The binder here is a nanobody, and the surface it covers is a patchwork of charged, greasy and polar ground on a cyclic nucleotide-binding domain-containing protein from Nitrospinota.

Target: MSNAGPLCIGASVGSPFNMGISFMTPDEVLWLKPLLKQTRVFSVLTDSELEDFLNEMGIYDFKAGEVIIKQGEEADLFFVVYKGEVKVTVKRMFFKTVEMSHLKPGEIFGEMALLTYHNRTATLCAVKDTTCFVLFKSSFQYLVEKNPLFKNHVKAVVREREEELKKI

Starting binder: QVQLVESGGGLVQPGGSLRLSCAASGSDGRGKRMGWYRQAPGEQRESVASMSSSGTASYADSVKGRFTISRDNAKNTVALQMNSLKPEDTAVYYCHAEYLERGIFRNYWGQGTQVTVSS

Backbone model:
Amino acid sequence: MSNAGPLCIGASVGSPFNMGISFMTPDEVLWLKPLLKQTRVFSVLTDSELEDFLNEMGIYDFKAGEVIIKQGEEADLFFVVYKGEVKVTVKRMFFKTVEMSHLKPGEIFGEMALLTYHNRTATLCAVKDTTCFVLFKSSFQYLVEKNPLFKNHVKAVVREREEELKKI
Amino acid sequence: QVQLVESGGGLVQPGGSLRLSCAASGSDGRGKRMGWYRQAPGEQRESVASMSSSGTASYADSVKGRFTISRDNAKNTVALQMNSLKPEDTAVYYCHAEYLERGIFRNYWGQGTQVTVSS
């Protein structure tokens, strides 16, 4: 029997989606800021503007085997893996599960969830004890509304990504 | 991992032309959207031009009619032809590729190439 195998497939969502905010240490900010700037969405922000988003992010822990996001459920968050590893899977026809990808430290998920109202297309599961930095959609939208140039950039990203998704 | 390498930057007089090229390597997949961003000192990085996997181009208003983006899917390259260059176009230009892997957008950036438009 495998401790890690089917837990992620059949487990219910165990993600802590509350507004509990932990302050990031200066070292965590230094680690995270360049990674956010590598994303298409955040790449156009000044350092000062990006700090506003960093101040709205929280730190969340997940135990090995814990489901973070379940396919088909609404989850309005964006996150960066800080420590650990996350497995991304999709359940297709006839309950066949396909392993899509793994997210390692420095990798990002949920950018589209911030931008649109769509159910999750994949299940995410911690394959070992995992720590993530999390930004909720409501915090993101608040900051977007304060910055018209950024809002226009976000709209363009959404439009272009939706076009690409239609081709699948 | 995908690696992007830019070339073609340099110094040019106002009204001149340059052609930037970017080669993608280290992946057996195709970039879903490829394009160019630029950043001048002390300013935000901004989108310049991009092209979808199907060949649909998008341009910043400030470059429409002067810049042309193209892709060569066989060589896995994207190029930016920059005509009628202005001092305002001076920036580091970064190649960008966005892949969609099973519902996850992954982003890759080049190291940047300097374009300087100066009389």
């Amino acid at each position: 029997m495998s401790n890690a195998g089917p837990l992620c497939i059949g487990a219910s969502v165990g993600s802590p989606f509350n507004m509990g905010i932990s302050f990031m240490t200066p070292d965590e900010v230094l680690w995270l800021k360049p990674l956010l700037k590598q994303t298409r969405v955040f790449s156009v922000l000044t350092d000062s503007e990006l700090e506003d988003f960093l101040n709205e992010m929280g730190i969340y822990d997940f135990k090995a085997g814990e489901v973070i996001i379940k396919q088909g459920e609404e989850a309005d968050l964006f996150f960066v893996v800080y420590k650990g590893e996350v497995k991304v899977t999709v359940k297709r026809m006839f309950f066949k599960t396909v392993e899509m990808s793994h997210l390692k430290p420095g990798e990002i998920f949920g950018e589209m969830a911030l931008l649109t109202y769509h159910n999750r297309t994949a299940t995410l599961c911690a394959v070992k004890d995992t720590t993530c930095f999390v930004l909720f959609k409501s915090s993101f939208q608040y900051l977007v509304e304060k910055n018209p140039l950024f809002k226009n950039h976000v709209k363009a990203v959404v439009r272009e990504r939706e076009e690409e998704l239609k081709k699948i | 991992q995908v690696q992007l390498v830019e070339s073609g930057g340099g110094l040019v007089q106002p009204g001149g032309s340059l052609r930037l090229s970017c080669a993608a390597s280290g992946s057996d997949g195709r970039g879903k959207r490829m394009g160019w961003y630029r950043q001048a000192p002390g300013e935000q990085r901004e989108s310049v031009a991009s092209m979808s996997s199907s060949g649909t181009a998008s341009y910043a208003d400030s470059v429409k009619g002067r810049f042309t983006i193209s892709r060569d899917n066989a060589k896995n390259t994207v190029a930016l032809q920059m005509n009628s260059l202005k001092p305002e176009d001076t920036a580091v230009y970064y190649c960008h590729a966005e892949y969609l892997e099973r519902g996850i957008f992954r982003n890759y950036w080049g190291q940047g190439t300097q374009v300087t438009v100066s009389s």

Residues are numbered sequentially along each chain shown. On the target, a helix offers Glu160, Arg161, Glu163, Glu164, Leu165 and Lys167. Nearby lie Arg40, the loop of Val44 and Thr46, strand residues including Val90, Met100 and Glu107, and a loop containing Arg120 and Thr121. In the starting binder, Arg33 forms salt bridges with Glu160 and Glu163, while framework residues Tyr37, Gln44 and Trp109 hold the region from Gln38 to Glu49.

The structures and the verdicts on binding all come from computation; nothing here has been tested at the bench. Each step alters the baseline, the best design so far, and its changes are kept only if the result is predicted to be better.

### Step 1: Position 98

What follows from tryptophan in place of Glu98? This CDR3 glutamate forms salt bridges with the target's Arg40 and Arg161 and packs against Arg161.

Prediction: The variant is a far poorer predicted binder. Its modelled placement is too uncertain to read new contacts from. A likely reason is the loss of a negative charge between two arginines.

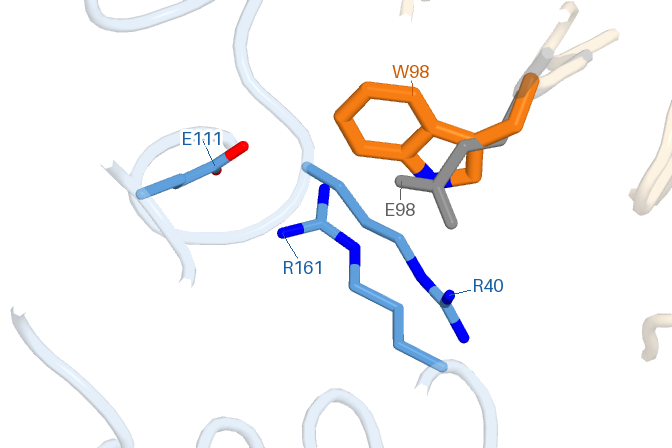
Tryptophan in place of Glu98, old side chain gray and new one orange, near the target's Arg40, Glu111 and Arg161 in blue. Only one of the repeated predictions is pictured each time, with dashes for its possible hydrogen bonds; the text goes by what most predictions agree on, which may be fewer bonds.

### Step 2: Positions 101, 102 and 107

What if CDR3 takes threonine in place of Glu101, aspartate in place of Arg102 and glutamine in place of Asn107? Glu101 has no steady target contact, Arg102 packs on Met100, and Asn107 packs on Arg40.

Prediction: Together the changes are predicted to be highly damaging. The model gives no dependable pose, so the contacts offer no explanation, and the blame cannot be divided among the three.

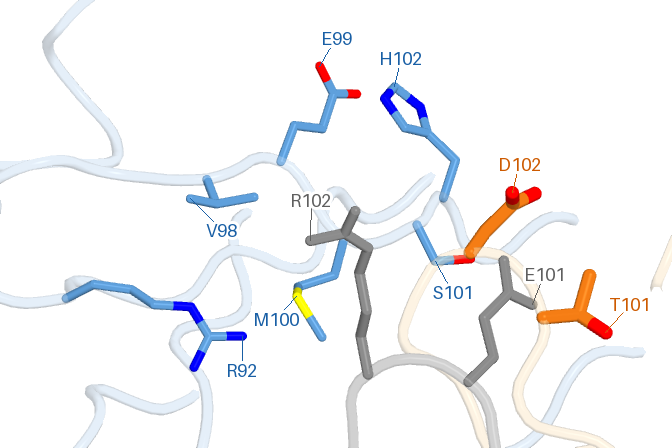
Aspartate in place of Arg102 and threonine in place of Glu101, near the target's Met100, Ser101 and His102.

### Step 3: Positions 33, 53 and 103

How does the baseline respond to tyrosine in place of Arg33 (CDR1), glycine in place of Ser53 (CDR2) and glutamate in place of Gly103 (CDR3)? Arg33 pairs with Glu160 and Glu163, Ser53 hydrogen-bonds to Glu164, and Gly103 has no steady target contact.

Prediction: The set is tolerated, with predicted binding about the same, so the baseline stays. Tyr33 hydrogen-bonds to the backbone of Glu160 but forms no salt bridge, and Gly53 hardly meets Glu164. Glu103 gains a salt bridge with Arg120 and hydrogen bonds to Thr121. Perhaps those gains offset the losses.

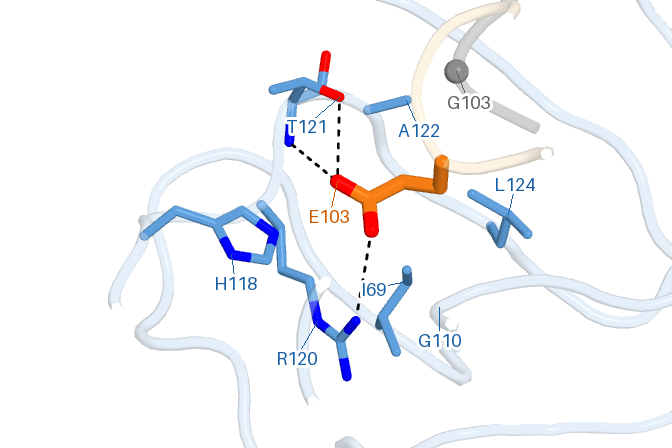
Glutamate in place of Gly103, near the target's Arg120, Thr121 and Leu124.

### Step 4: Positions 54, 98 and 105

What do asparagine in place of Ser54 (CDR2), leucine in place of Glu98 and glutamine in place of Phe105 (both CDR3) do together? Ser54 hydrogen-bonds to Lys167, Glu98 pairs with Arg40 and Arg161, and Phe105 packs on Met112, Arg161 and Leu165.

Prediction: Predicted binding is much weaker, and no trustworthy pose emerges. Leucine removes the charge facing two arginines, which may contribute, but the three effects cannot be separated.

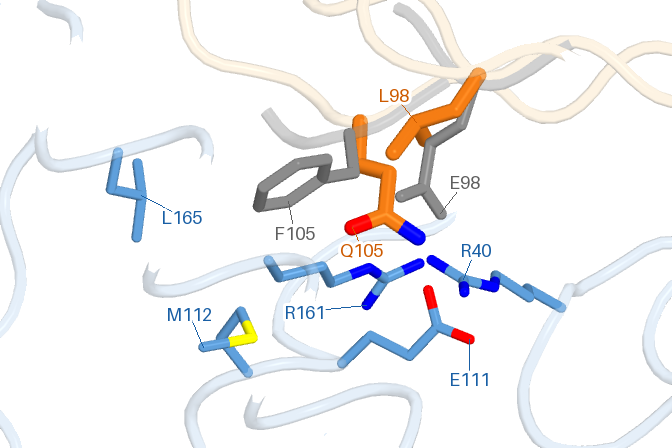
Glutamine in place of Phe105 and leucine in place of Glu98, near the target's Arg40, Arg161 and Leu165.

### Step 5: Position 105

Can tryptophan in place of Phe105 do the phenylalanine's job in CDR3, packing on Met112, Arg161 and Leu165?

Prediction: Yes; this is a better predicted binder, and Trp105 joins the baseline. It packs on Arg161 and Leu165, though not on Met112, while Asn107 gains a hydrogen bond to the backbone of Arg40. The larger aromatic surface probably suits this mixed patch.

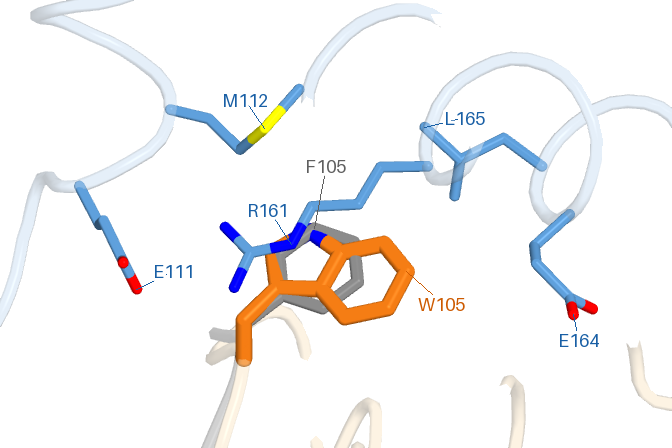
Tryptophan in place of Phe105, near the target's Met112, Arg161 and Leu165.

### Step 6: Positions 58, 102 and 103

What comes of asparagine in place of Ser58 (CDR2), leucine in place of Arg102 and glutamate in place of Gly103 (both CDR3)? Ser58 only grazes Glu160, Arg102 packs on Met100 and hydrogen-bonds to its backbone, and Gly103 is just within reach of Phe109.

Prediction: The trio is predicted to be advantageous, and all three changes enter the baseline. Asn58 hydrogen-bonds to Glu160, Leu102 packs on Val90, Met100 and Ala122, and Glu103 forms a salt bridge with Arg120 plus hydrogen bonds to His118 and Thr121. Each fits its surroundings, but their shares are unknown.

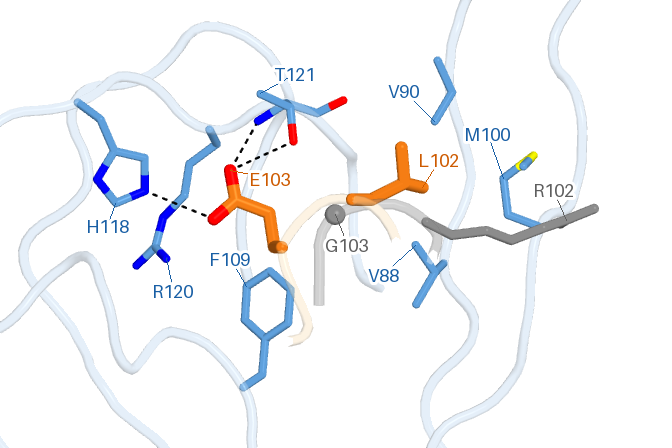
Glutamate in place of Gly103 and leucine in place of Arg102, near the target's Val90, Met100 and Arg120.

### Step 7: Positions 100, 103 and 106

Does CDR3 accept phenylalanine in place of Leu100, aspartate in place of Glu103 and lysine in place of Arg106? Leu100 meets Leu165 only lightly, Glu103 holds Arg120, His118 and Thr121, and Arg106 forms a salt bridge with Glu107.

Prediction: The combination is a poorer predicted binder. Phe100 does pack on Leu165, but Asp103 packs only on Phe109, and Lys106 swaps the salt bridge for hydrogen bonds to Ser101 and the backbone of His102. Aspartate may be too short to keep glutamate's contacts, though the changes came together.

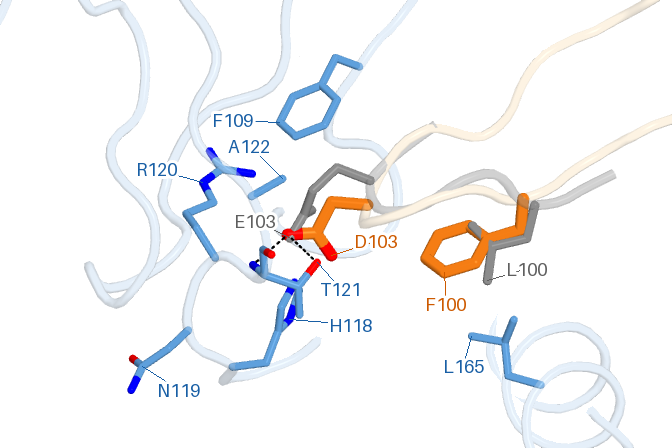
Aspartate in place of Glu103 and phenylalanine in place of Leu100, near the target's Phe109, Arg120 and Leu165.

### Step 8: Position 33

How does tyrosine in place of Arg33 fare as a single change? In the baseline, this CDR1 arginine forms salt bridges with Glu160 and Glu163, despite lying close to the like-charged Arg40.

Prediction: It is predicted to be severely damaging. Tyr33 packs on Glu160 and Glu164 and hydrogen-bonds to the backbone of Glu160, but a neutral side chain probably cannot replace a positive charge facing these acids.

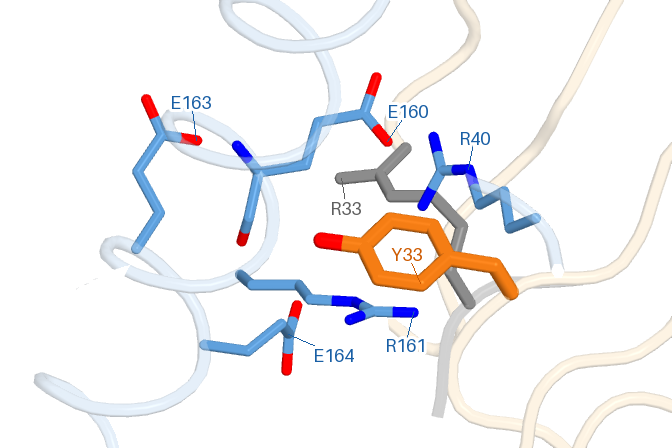
Tyrosine in place of Arg33, near the target's Glu160, Glu163 and Glu164.

### Step 9: Position 102

What does lysine in place of Leu102 change in CDR3, where the leucine packs on Val90, Met100 and Ala122?

Prediction: Predicted binding is weaker. Lys102 still packs on Met100 and hydrogen-bonds to its backbone, but loses Val90 and Ala122, and neighboring Glu103 loses its salt bridge with Arg120. A charged chain likely suits this greasy patch less well.

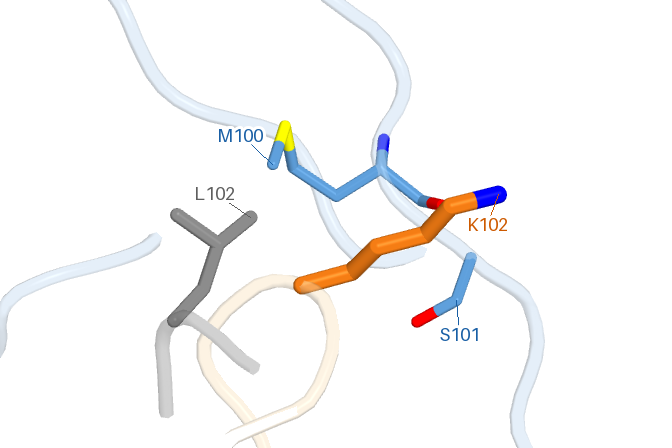
Lysine in place of Leu102, near the target's Met100 and Ser101.

### Step 10: Position 52

Is there a place for histidine in place of Ser52, a CDR2 residue that lightly touches Glu164?

Prediction: Histidine makes a far poorer predicted binder, with no pose clear enough to interpret. The larger side chain may fit badly, but the contacts cannot show it.

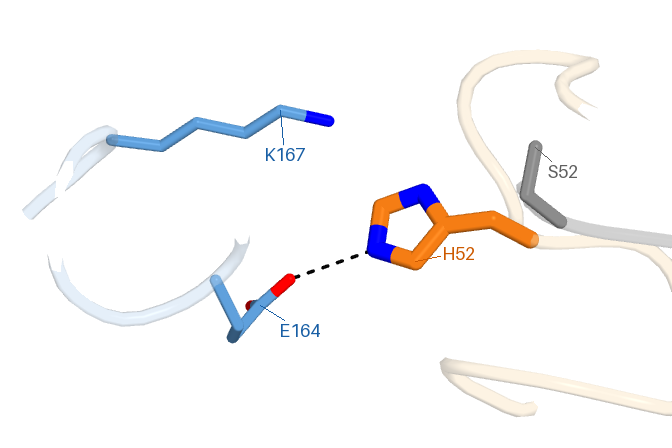
Histidine in place of Ser52, near the target's Glu164 and Lys167.

### Step 11: Position 100

What is the effect of serine in place of Leu100, the CDR3 residue that makes only slight contact with Leu165?

Prediction: This is a better predicted binder, and Ser100 is carried forward. Serine makes no steady target contact; elsewhere, Glu103 gains packing on Leu124 and Lys32 loses packing on Glu164. The contacts explain little, though a greasy side chain with so little to pack on may be no asset.

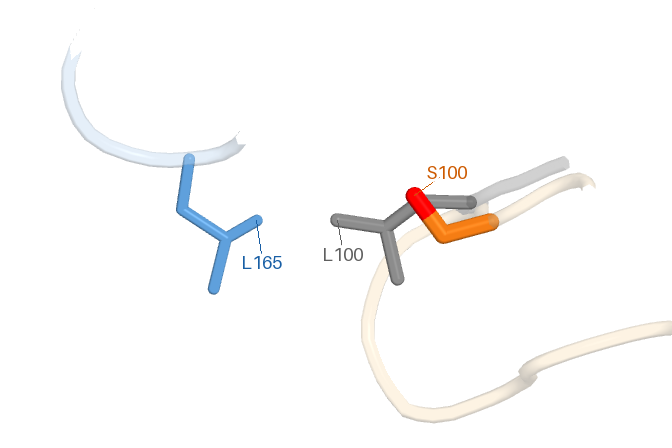
Serine in place of Leu100, near the target's Leu165.

### Step 12: Position 52

Could arginine in place of Ser52, which only brushes Glu164, exploit the acidic helix?

Prediction: The change is predicted to be strongly damaging, even though Arg52 forms a salt bridge with Glu163 and packs on Glu163 and Glu164. Arg33 loses its own salt bridge with Glu163, and Asn58 its hydrogen bond to Glu160. The new arginine may compete with contacts already in place.

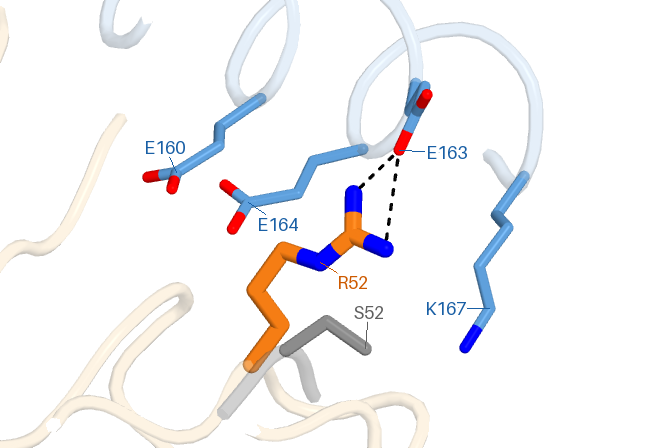
Arginine in place of Ser52, near the target's Glu160, Glu163 and Glu164.

### Step 13: Position 33

Does the updated baseline take tyrosine in place of Arg33 any differently? The arginine now forms salt bridges with Glu160, Glu163 and Glu164.

Prediction: No; predicted binding is again much weaker. Tyr33 keeps packing on Glu160 and Glu164, but all three salt bridges vanish, and Ser53 loses its hydrogen bonds to Glu164. Lost positive charge remains the likeliest reason.

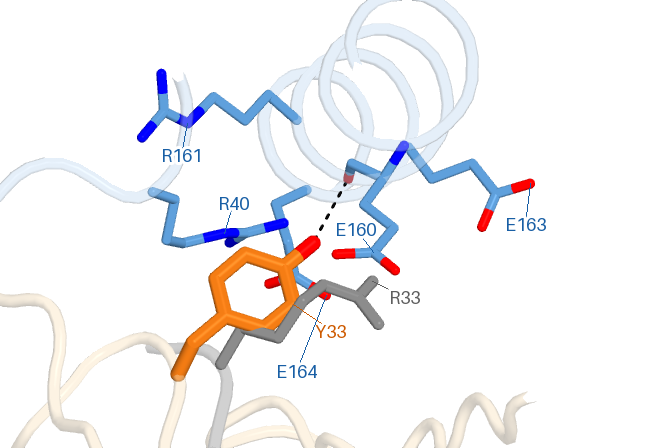
Tyrosine in place of Arg33, near the target's Arg40, Glu160 and Glu163.

### Step 14: Positions 50, 102 and 104

What do alanine in place of Ser50 (CDR2), isoleucine in place of Leu102 and lysine in place of Ile104 (both CDR3) bring? Ser50 grazes Glu160, Leu102 packs on Val90, Met100 and Ala122, and Ile104 packs on the target's Leu103.

Prediction: The set is a far poorer predicted binder. Lys104 gains a salt bridge with Glu107, but Ile102 packs only on Met100, Ala50 touches nothing steadily, and Arg33 loses its salt bridge with Glu163. Reduced packing at 102 may matter, but no single change can be blamed.

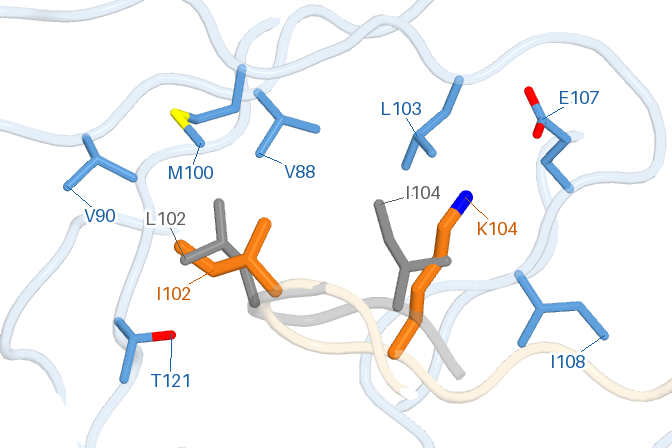
Isoleucine in place of Leu102 and lysine in place of Ile104, near the target's Val90, Met100 and Glu107.

### Step 15: Positions 33, 50 and 54

What if phenylalanine in place of Arg33 joins tyrosine in place of Ser50 and asparagine in place of Ser54? Arg33 pairs with three glutamates, Ser50 grazes Glu160, and Ser54 hydrogen-bonds to Lys167.

Prediction: Together they are predicted to be heavily damaging. Phe33 packs on Glu160 and Arg161, Tyr50 packs on Arg40, and Asn54 loses the hydrogen bond to Lys167. Losing the charge at 33 is a plausible cause, though not an isolated one.

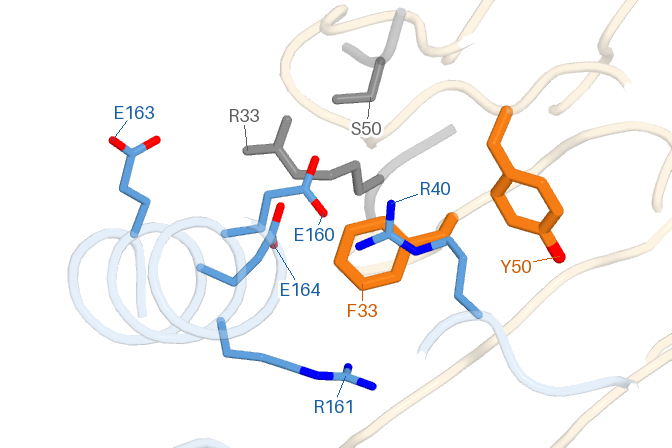
Phenylalanine in place of Arg33 and tyrosine in place of Ser50, near the target's Arg40, Glu160 and Glu163.

### Step 16: Positions 56, 58 and 103

How much rests on the residues replaced by serine in place of Thr56, serine in place of Asn58 (both CDR2) and glycine in place of Glu103? Thr56 skims Glu163, Asn58 hydrogen-bonds to Glu160, and Glu103 holds Arg120, His118 and Thr121.

Prediction: Predicted binding is weaker, and the binder's pose shifts. Neither serine has a steady contact, and Gly103 only skirts Phe109 and Thr121. Glycine has no side chain to pair with Arg120, a probable but unseparated part of the loss.

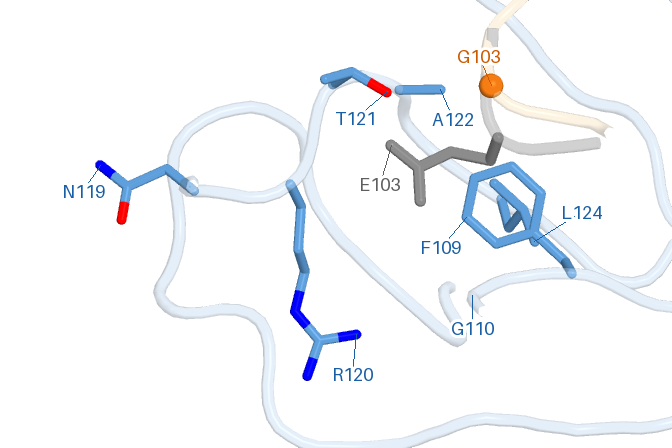
Glycine in place of Glu103, near the target's Phe109, Arg120 and Thr121.

### Step 17: Position 52

Does aspartate in place of Ser52, still only lightly touching Glu164, find a partner?

Prediction: It finds one, yet is a poorer predicted binder. Asp52 forms a salt bridge with Lys167 but lies close to the like-charged Glu164, while Arg33 loses its salt bridge with Glu163 and Ser53 its hydrogen bonds to Glu164. Repulsion between acids may outweigh the gain.

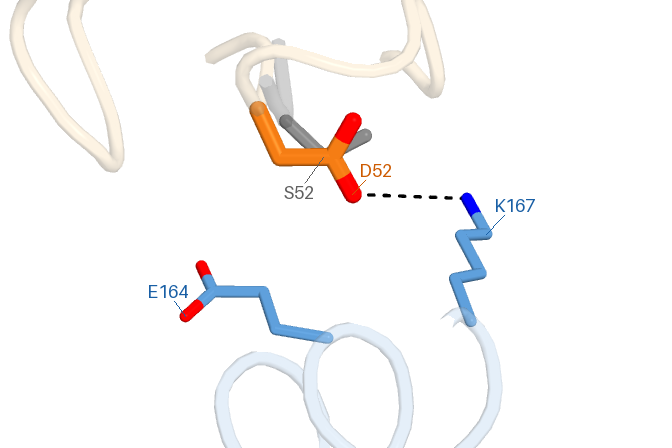
Aspartate in place of Ser52, near the target's Glu164 and Lys167.

### What this target wants from a binder

The best design is the baseline from Step 11, carrying Asn58, Ser100, Leu102, Glu103 and Trp105. It is a far better predicted binder than the start.

Final binder: QVQLVESGGGLVQPGGSLRLSCAASGSDGRGKRMGWYRQAPGEQRESVASMSSSGTANYADSVKGRFTISRDNAKNTVALQMNSLKPEDTAVYYCHAEYSELEIWRNYWGQGTQVTVSS

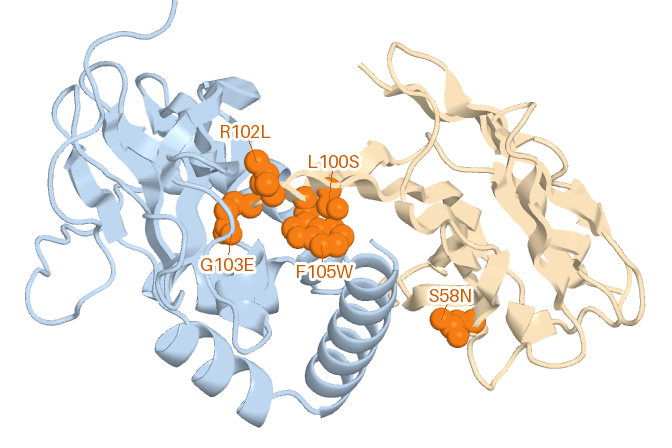
The whole final complex, target pale blue and binder pale orange, with side chains that differ from the start as orange spheres.

The predictions favor matching charge first. Position 33 wants arginine against the acidic helix: tyrosine alone is strongly disfavored twice, and was tolerated only alongside Glu103. Position 98 wants a negative charge between Arg40 and Arg161; tryptophan fails there alone, and leucine fails in company. Position 103 appears to want glutamate, long enough to reach Arg120, though its changes always came with others.

Greasy ground comes next. Position 105 favors a large aromatic, tryptophan over phenylalanine. Position 102 favors leucine over lysine beside Val90 and Met100. Asn58 looks useful against Glu160, but was never tested alone.

Some places are best left modest. Position 52 favors small serine over histidine, arginine or aspartate, even when the newcomer gains a salt bridge. Position 100 favors serine over leucine, for reasons the contacts leave open. The broader caution is to avoid buying one new contact at the expense of an established network.